The starting design was a helical minibinder of 83 residues that lay with its third and fourth helices against a largely helical face of the target, a DUF7079 domain-containing protein. All structures and binding outcomes here are computed predictions, and none was measured in an experiment.

Target sequence: MDAQTLVDERGELWLALAPLWLEREPKETDYARMVEVIQRHDLSVQELEWVFRLELAPVLSRQQMSVASEWRHFDDHKLMRLLVAHNLRLKGWRRKTWALFSGLTTIMARHRWNELMERVLIARGETLS

Starting binder: QELLEDAFSPFNKEDLKIFEEFLEYLDAYIDDDDEDLYEELQFIKSLYREYKKRSPGSEEWRKEIREVIREIFEEIKEELAEQ

On binder helix 3, F43, I44, L47 and Y51 covered a mostly hydrophobic patch around target M65, W98, F101 and L104, while E40 paired with target R89 and R94. Helix 4 ran past target W93, K96 and L100. This was the first reference, the best design so far, on which substitutions were made and against which they were judged.

The first design was I65L/E71D, on helix 4, where I65 touched target L100 and E71 formed a salt bridge with target K96. It scored level with the reference, which was retained. Both new residues kept those partners, suggesting that conservative changes were tolerated here.

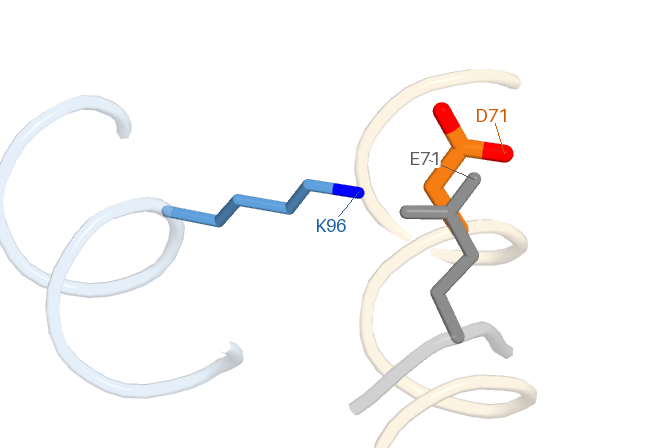
E71D beside target K96, with the old side chain in gray, the new one in orange and the target residue in blue. These views use one predicted model apiece and draw its polar contacts as dashes; the discussion ignores those that don't recur across predictions.

L47V shortened a helix 3 side chain that lay against target W98, F101, L104 and T105. The substitution was predicted to weaken binding. The variant could not be placed reliably, but valine probably reaches less far into this patch, and it also favors helices less than leucine does.

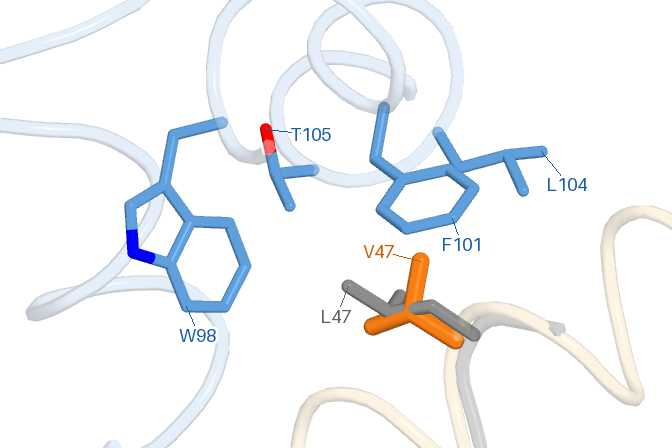
L47V with target W98, F101, L104 and T105.

E40Y replaced the helix 3 glutamate that bridged target R89 and R94 and rested on target W98. This design scored far below the reference, and its placement was uncertain. A bulky, neutral ring presumably could not stand in for a carboxylate between arginines.

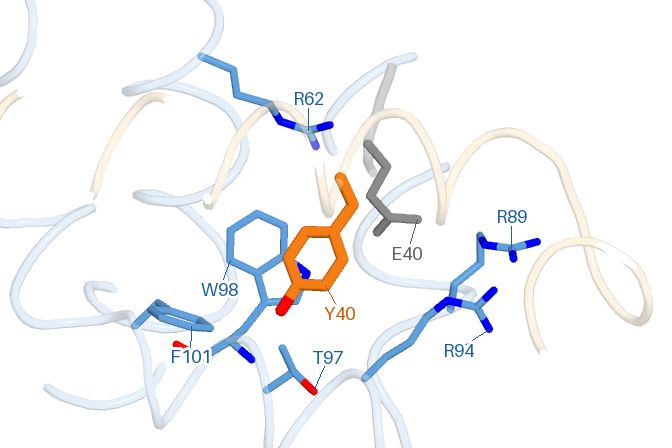
E40Y among target residues including R89, R94 and W98.

F19I/R54Y changed F19 on helix 2, which had no consistent partner, and R54 on helix 3, which touched target L104. The pair was predicted to strengthen binding and became the reference. The binder resettled, bringing I19 onto target F101 and binder F22 onto target T97, L100 and F101, while Y54 made no lasting contact and E40 lost its bridge to target R89. Recruiting helix 2 may explain the gain, though neither substitution can be credited alone.

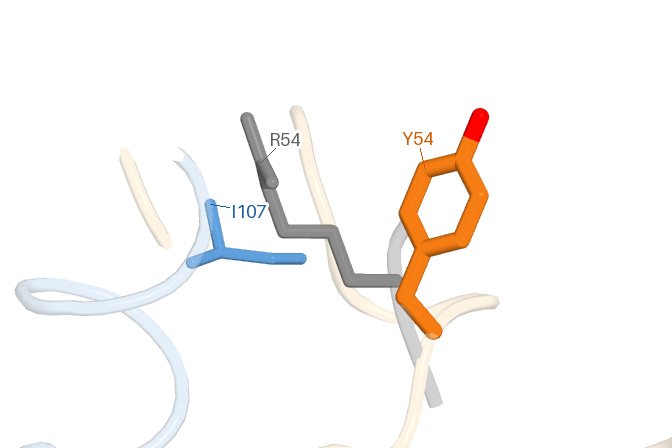
R54Y near target I107, with the old binder superimposed on the new pose.

F43R put a charged residue on helix 3 where phenylalanine had nestled against target S61, R62, M65 and W98. Predicted binding weakened sharply, and no dependable arrangement emerged. Arginine probably sacrificed aromatic packing while bringing a like charge close to target R62.

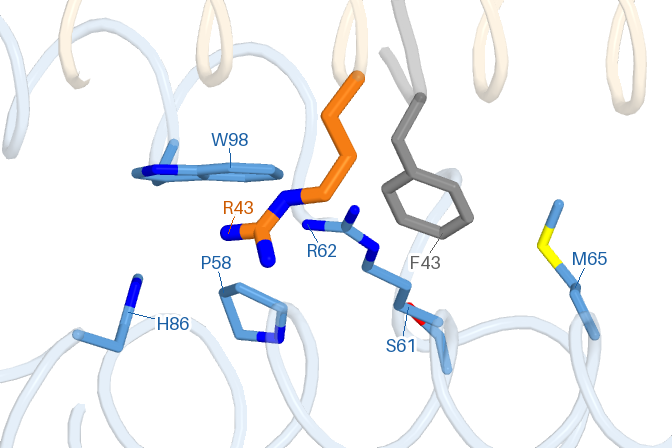
F43R with neighboring target residues including S61, R62, M65 and W98.

F22Q exchanged the helix 2 ring lying on target T97, L100 and F101 for a polar amide. It scored far below the reference. Q22 found no stable partner, and as the binder moved, its I19 and L23 left target F101 and its L26 left target W93. Although binder E40 regained target R89, the phenylalanine seems to have been needed to hold helix 2 down.

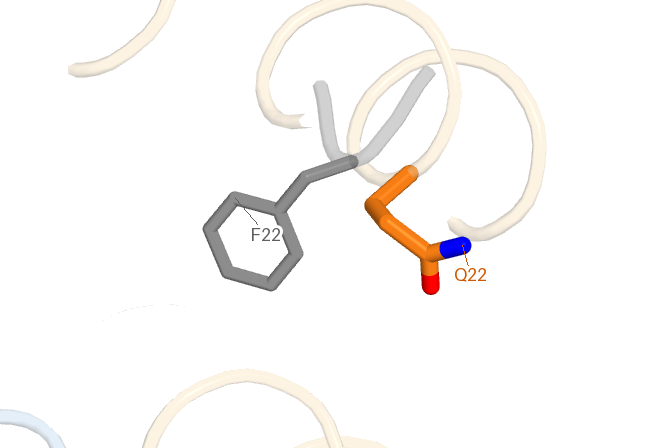
F22Q, with the old binder overlaid on the new pose and no target residue near enough to draw.

E60Q/E75D/I76L lay entirely on helix 4. E60 had no regular target contact, I76 touched target W93, and E75 lay against target G92, W93 and K96, hydrogen bonding to the tryptophan's backbone and pairing with the lysine. The combination was predicted to boost binding and was carried forward. D75 kept the salt bridge without the hydrogen bond, L76 stayed on target W93, and Q60 remained free. In the adjusted pose, binder D36 reached target R81 and L82, F22 traded target T97 and L100 for W93, and I19 left target F101. This reseating may have supplied the gain, but the individual contributions could not be separated.

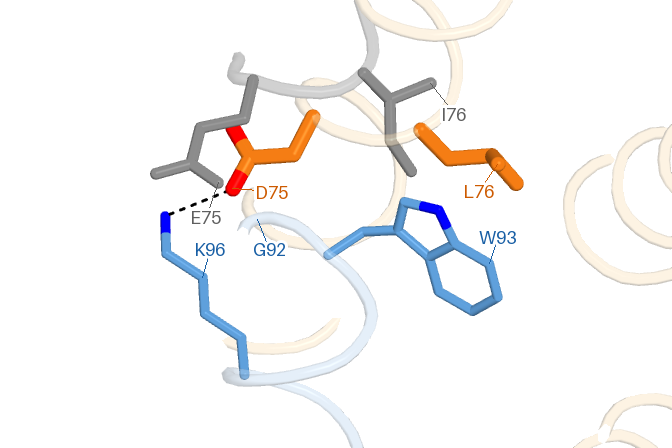
E75D/I76L with target G92, W93 and K96.

E40Y/Y51F altered helix 3, where E40 now hydrogen bonded to target H86 as well as bridging target R89 and R94, and Y51 touched target F101. Binding was predicted to diminish greatly, with no trustworthy model of the complex. Since E40Y had been so costly alone, it could account for this result, leaving the effect of Y51F unknown.

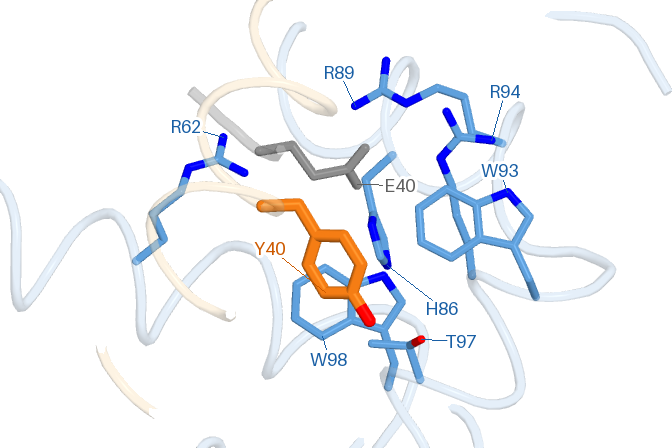
E40Y near target H86, R89, R94 and W98, with the variant superimposed on the earlier design's pose.

I72D introduced a carboxylate on helix 4 where isoleucine had leaned on target W93 and K96. The design scored far below the reference. D72 engaged neither, despite the lysine's opposite charge, and the binder slid, its D34 finding target R89 while its D36 lost target R81 and L82. The site appears to need a nonpolar surface against the indole and the lysine's aliphatic stem.

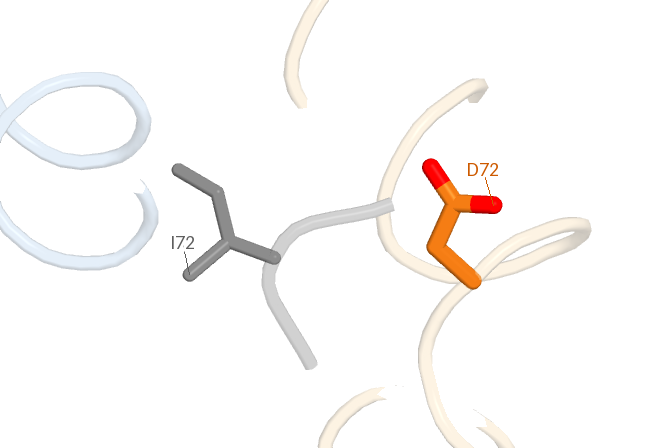
I72D, with the old binder placed on the new pose and no target residue within drawing range.

D36N/L47Y/L76G spanned helices 3 and 4. D36 had paired with target R81 and touched target L82, L47 lay on target W98 and F101, and L76 met target W93. Together these were predicted to weaken binding severely, and the new contacts could not be assigned. A lost charge, crowding by tyrosine and a helix loosened by glycine were all plausible causes.

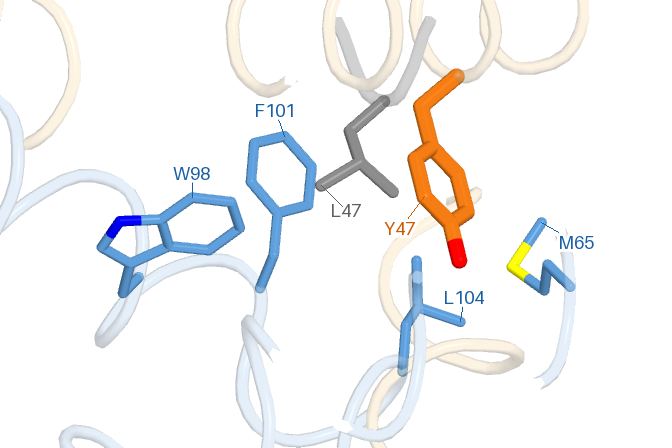
L47Y with target M65, W98, F101 and L104, the variant overlaid on the earlier design's pose.

In F43R/V68I/I72A, the original phenylalanine contacted target R62, M65 and W98, V68 grazed target L100, and I72 sat against target W93 and K96. This design fell far below the reference and gave no reliable pose. F43R may have sufficed, given its earlier effect, although trimming I72 to alanine could have cost further packing.

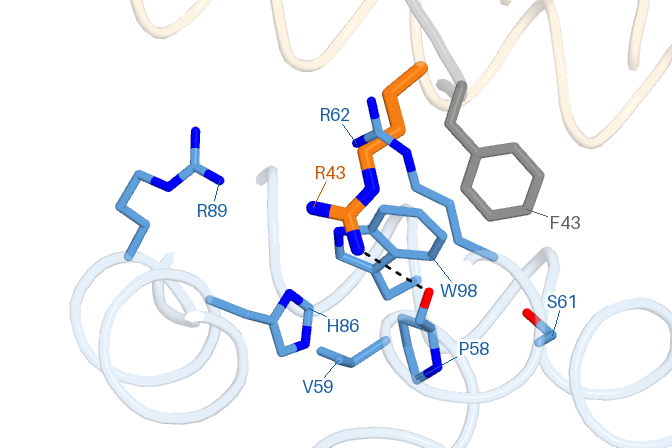
F43R amid target residues including S61, R62, H86 and W98.

Y29F/I69K/D75N involved helices 2 and 4. Y29 both touched and hydrogen bonded to target W93, I69 brushed target L100, and D75 lay against target W93 while pairing with target K96. The set was predicted to diminish binding greatly. In the displaced binder, F29 and K69 had no persistent partners and N75 only skimmed the tryptophan. Losing the hydroxyl and the salt bridge probably mattered, as might placing lysine at a hydrophobic position, but their shares were unresolved.

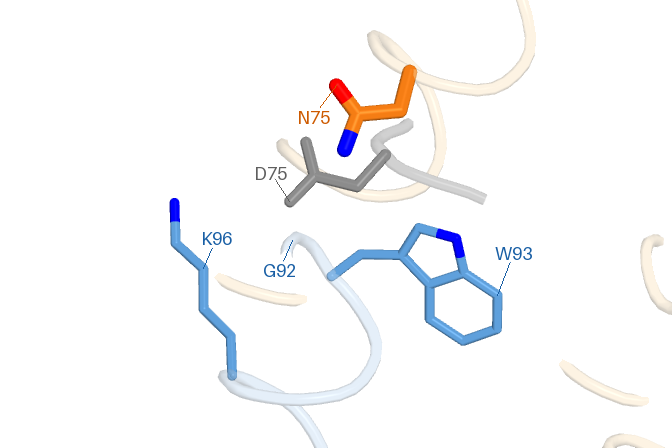
D75N with target G92, W93 and K96.

E50Y placed an aromatic ring on helix 3, at a glutamate that no longer made regular contact with the target. It scored above the reference and took its place. Y50 lay against target L104, and binder E39 gained a salt bridge to target R62. Tyrosine likely covered this hydrophobic edge better than glutamate could.

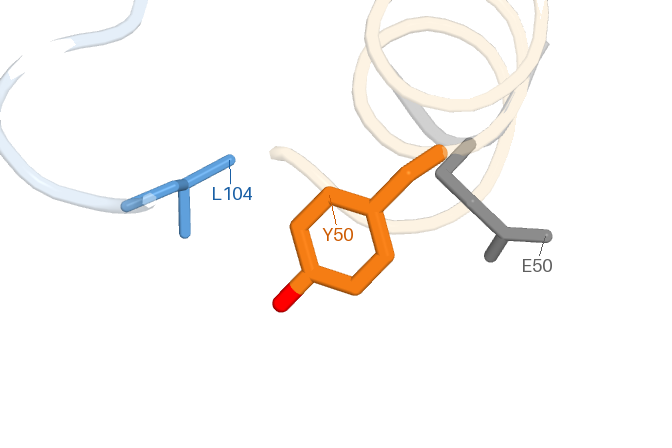
E50Y beside target L104.

I72D was then made in the new reference, where the isoleucine still touched target W93 and K96. It was again predicted to weaken binding greatly. D72 went unpartnered and the binder shifted, with F22 leaving target W93 and D36 switching from target R81 to R89. The repeat supported a need for hydrophobic packing here.

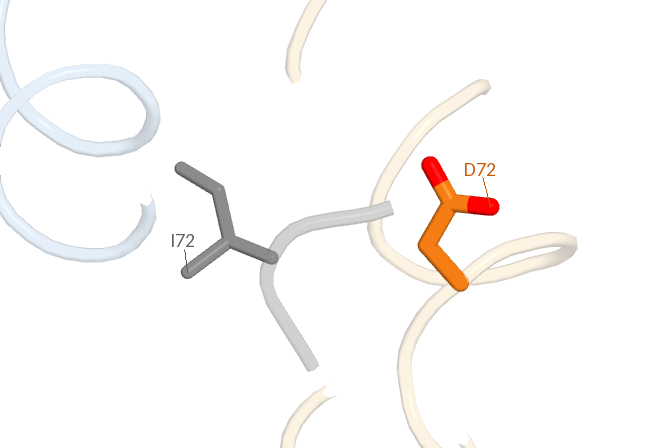
I72D, with the old binder aligned to the new pose and no target residue close enough to show.

E20K reversed the charge of a helix 2 residue with no sustained target contact. The design scored below the reference. K20 was also unengaged, while binder Y51 gained target L100 and F43 lost target T105. These contacts did not clearly explain the result, though added positive charge may be unfavorable against so basic a surface.

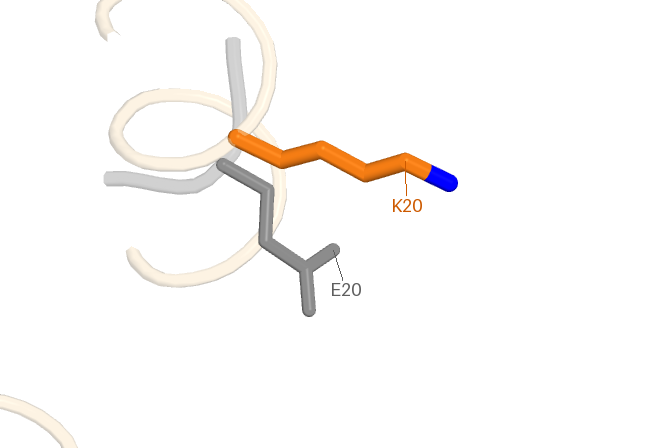
E20K, with no target residue near enough to appear.

I44L swapped isomers on helix 3, where isoleucine fitted against target W93, T97 and W98. Predicted binding diminished steeply, and the binder could not be positioned with confidence. Because size and hydrophobicity hardly changed, the fit probably depended on where the side chain branched.

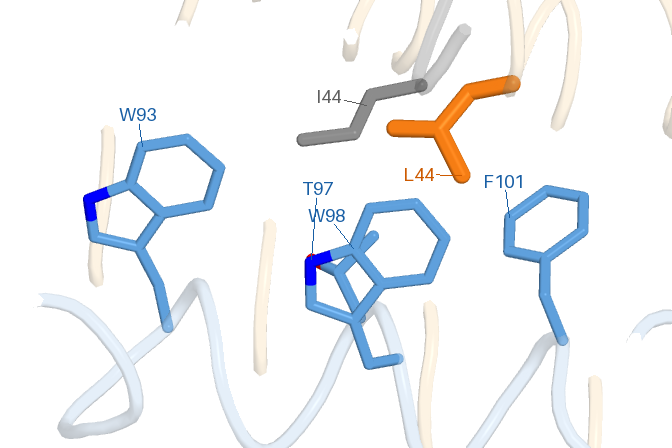
I44L with target W93, T97, W98 and F101.

E40V/F43L/E79Y changed the glutamate held by target H86, R89 and R94, the ring against target R62, M65, W98 and T105, and E79 on helix 4, which hydrogen bonded to target W93 and paired with target R94. It scored far below the reference, with no credible pose. Removing both acidic partners of target R94 was a likely cause, perhaps compounded by the smaller residue at binder position 43.

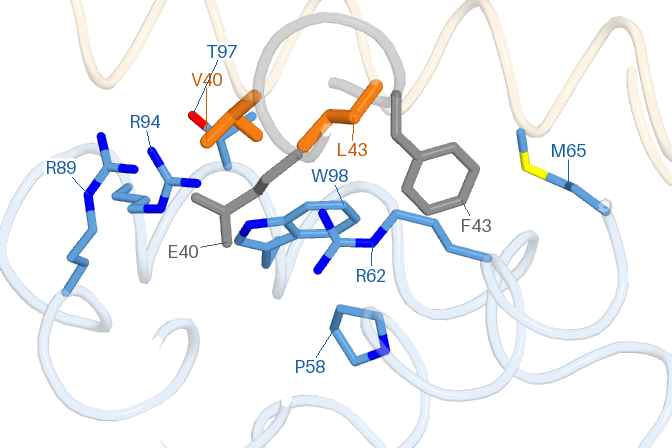
E40V/F43L among target residues including R62, M65, R89, R94 and W98.

E79S changed only that helix 4 glutamate, the partner of target W93 and R94. The substitution was predicted to weaken binding greatly. S79 held neither partner, and binder D36 and E39 lost their bridges to target R81 and R62, although E71 gained one to target K96. Serine presumably lacked both the reach and the charge for this site.

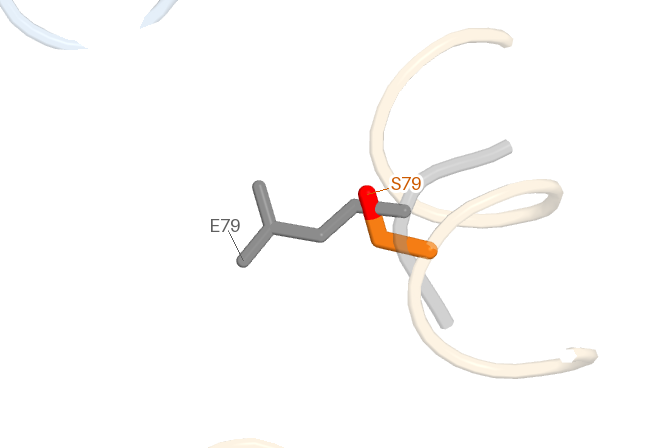
E79S, with the old binder superimposed on the new pose and no target residue close enough to draw.

The best design overall was the reference established by E50Y, carrying F19I/E50Y/R54Y/E60Q/E75D/I76L. It scored far above the starting design, and its interface was predicted with confidence.

Final binder: QELLEDAFSPFNKEDLKIIEEFLEYLDAYIDDDDEDLYEELQFIKSLYRYYKKYSPGSEQWRKEIREVIREIFEDLKEELAEQ

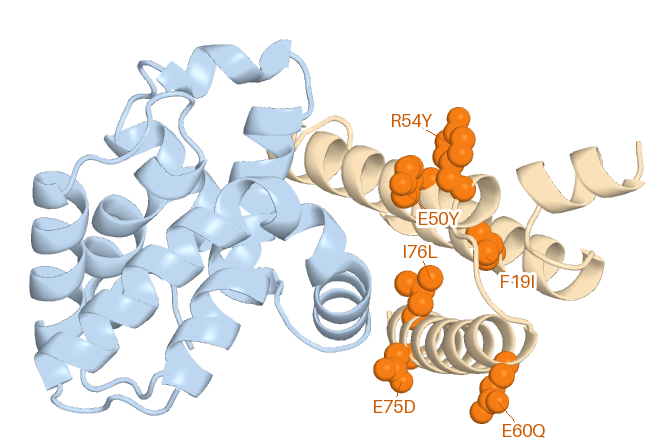
The whole final complex, with the target in pale blue, the binder in pale orange and the side chains that differ from the start as orange spheres.

Against this target, the predictions favor a closely fitted hydrophobic center bordered by acidic residues. On binder helix 3, that means phenylalanine at 43, isoleucine at 44 and leucine at 47 around target W98, with Y48 and Y51 on target F101 and a tyrosine at 50 reaching target L104. Target W93 is best surrounded by nonpolar side chains, here binder F22, L26 and Y29 from helix 2 and I72 and L76 from helix 4.

Among the charges, the strongest evidence supports glutamate at binder position 40, for target H86, R89 and R94, and at binder position 79, for target W93 and R94. Binder D36, E39 and D75 add modelled bridges to target R81, R62 and K96, respectively, although none was changed in isolation. Conservative substitutions at binder positions 65 and 71 appear tolerable. The predictions argue against polar or charged replacements at binder positions 22, 43 and 72, removal of the acids at 40 and 79, lysine at 20, and even modest changes of shape at 44 and 47.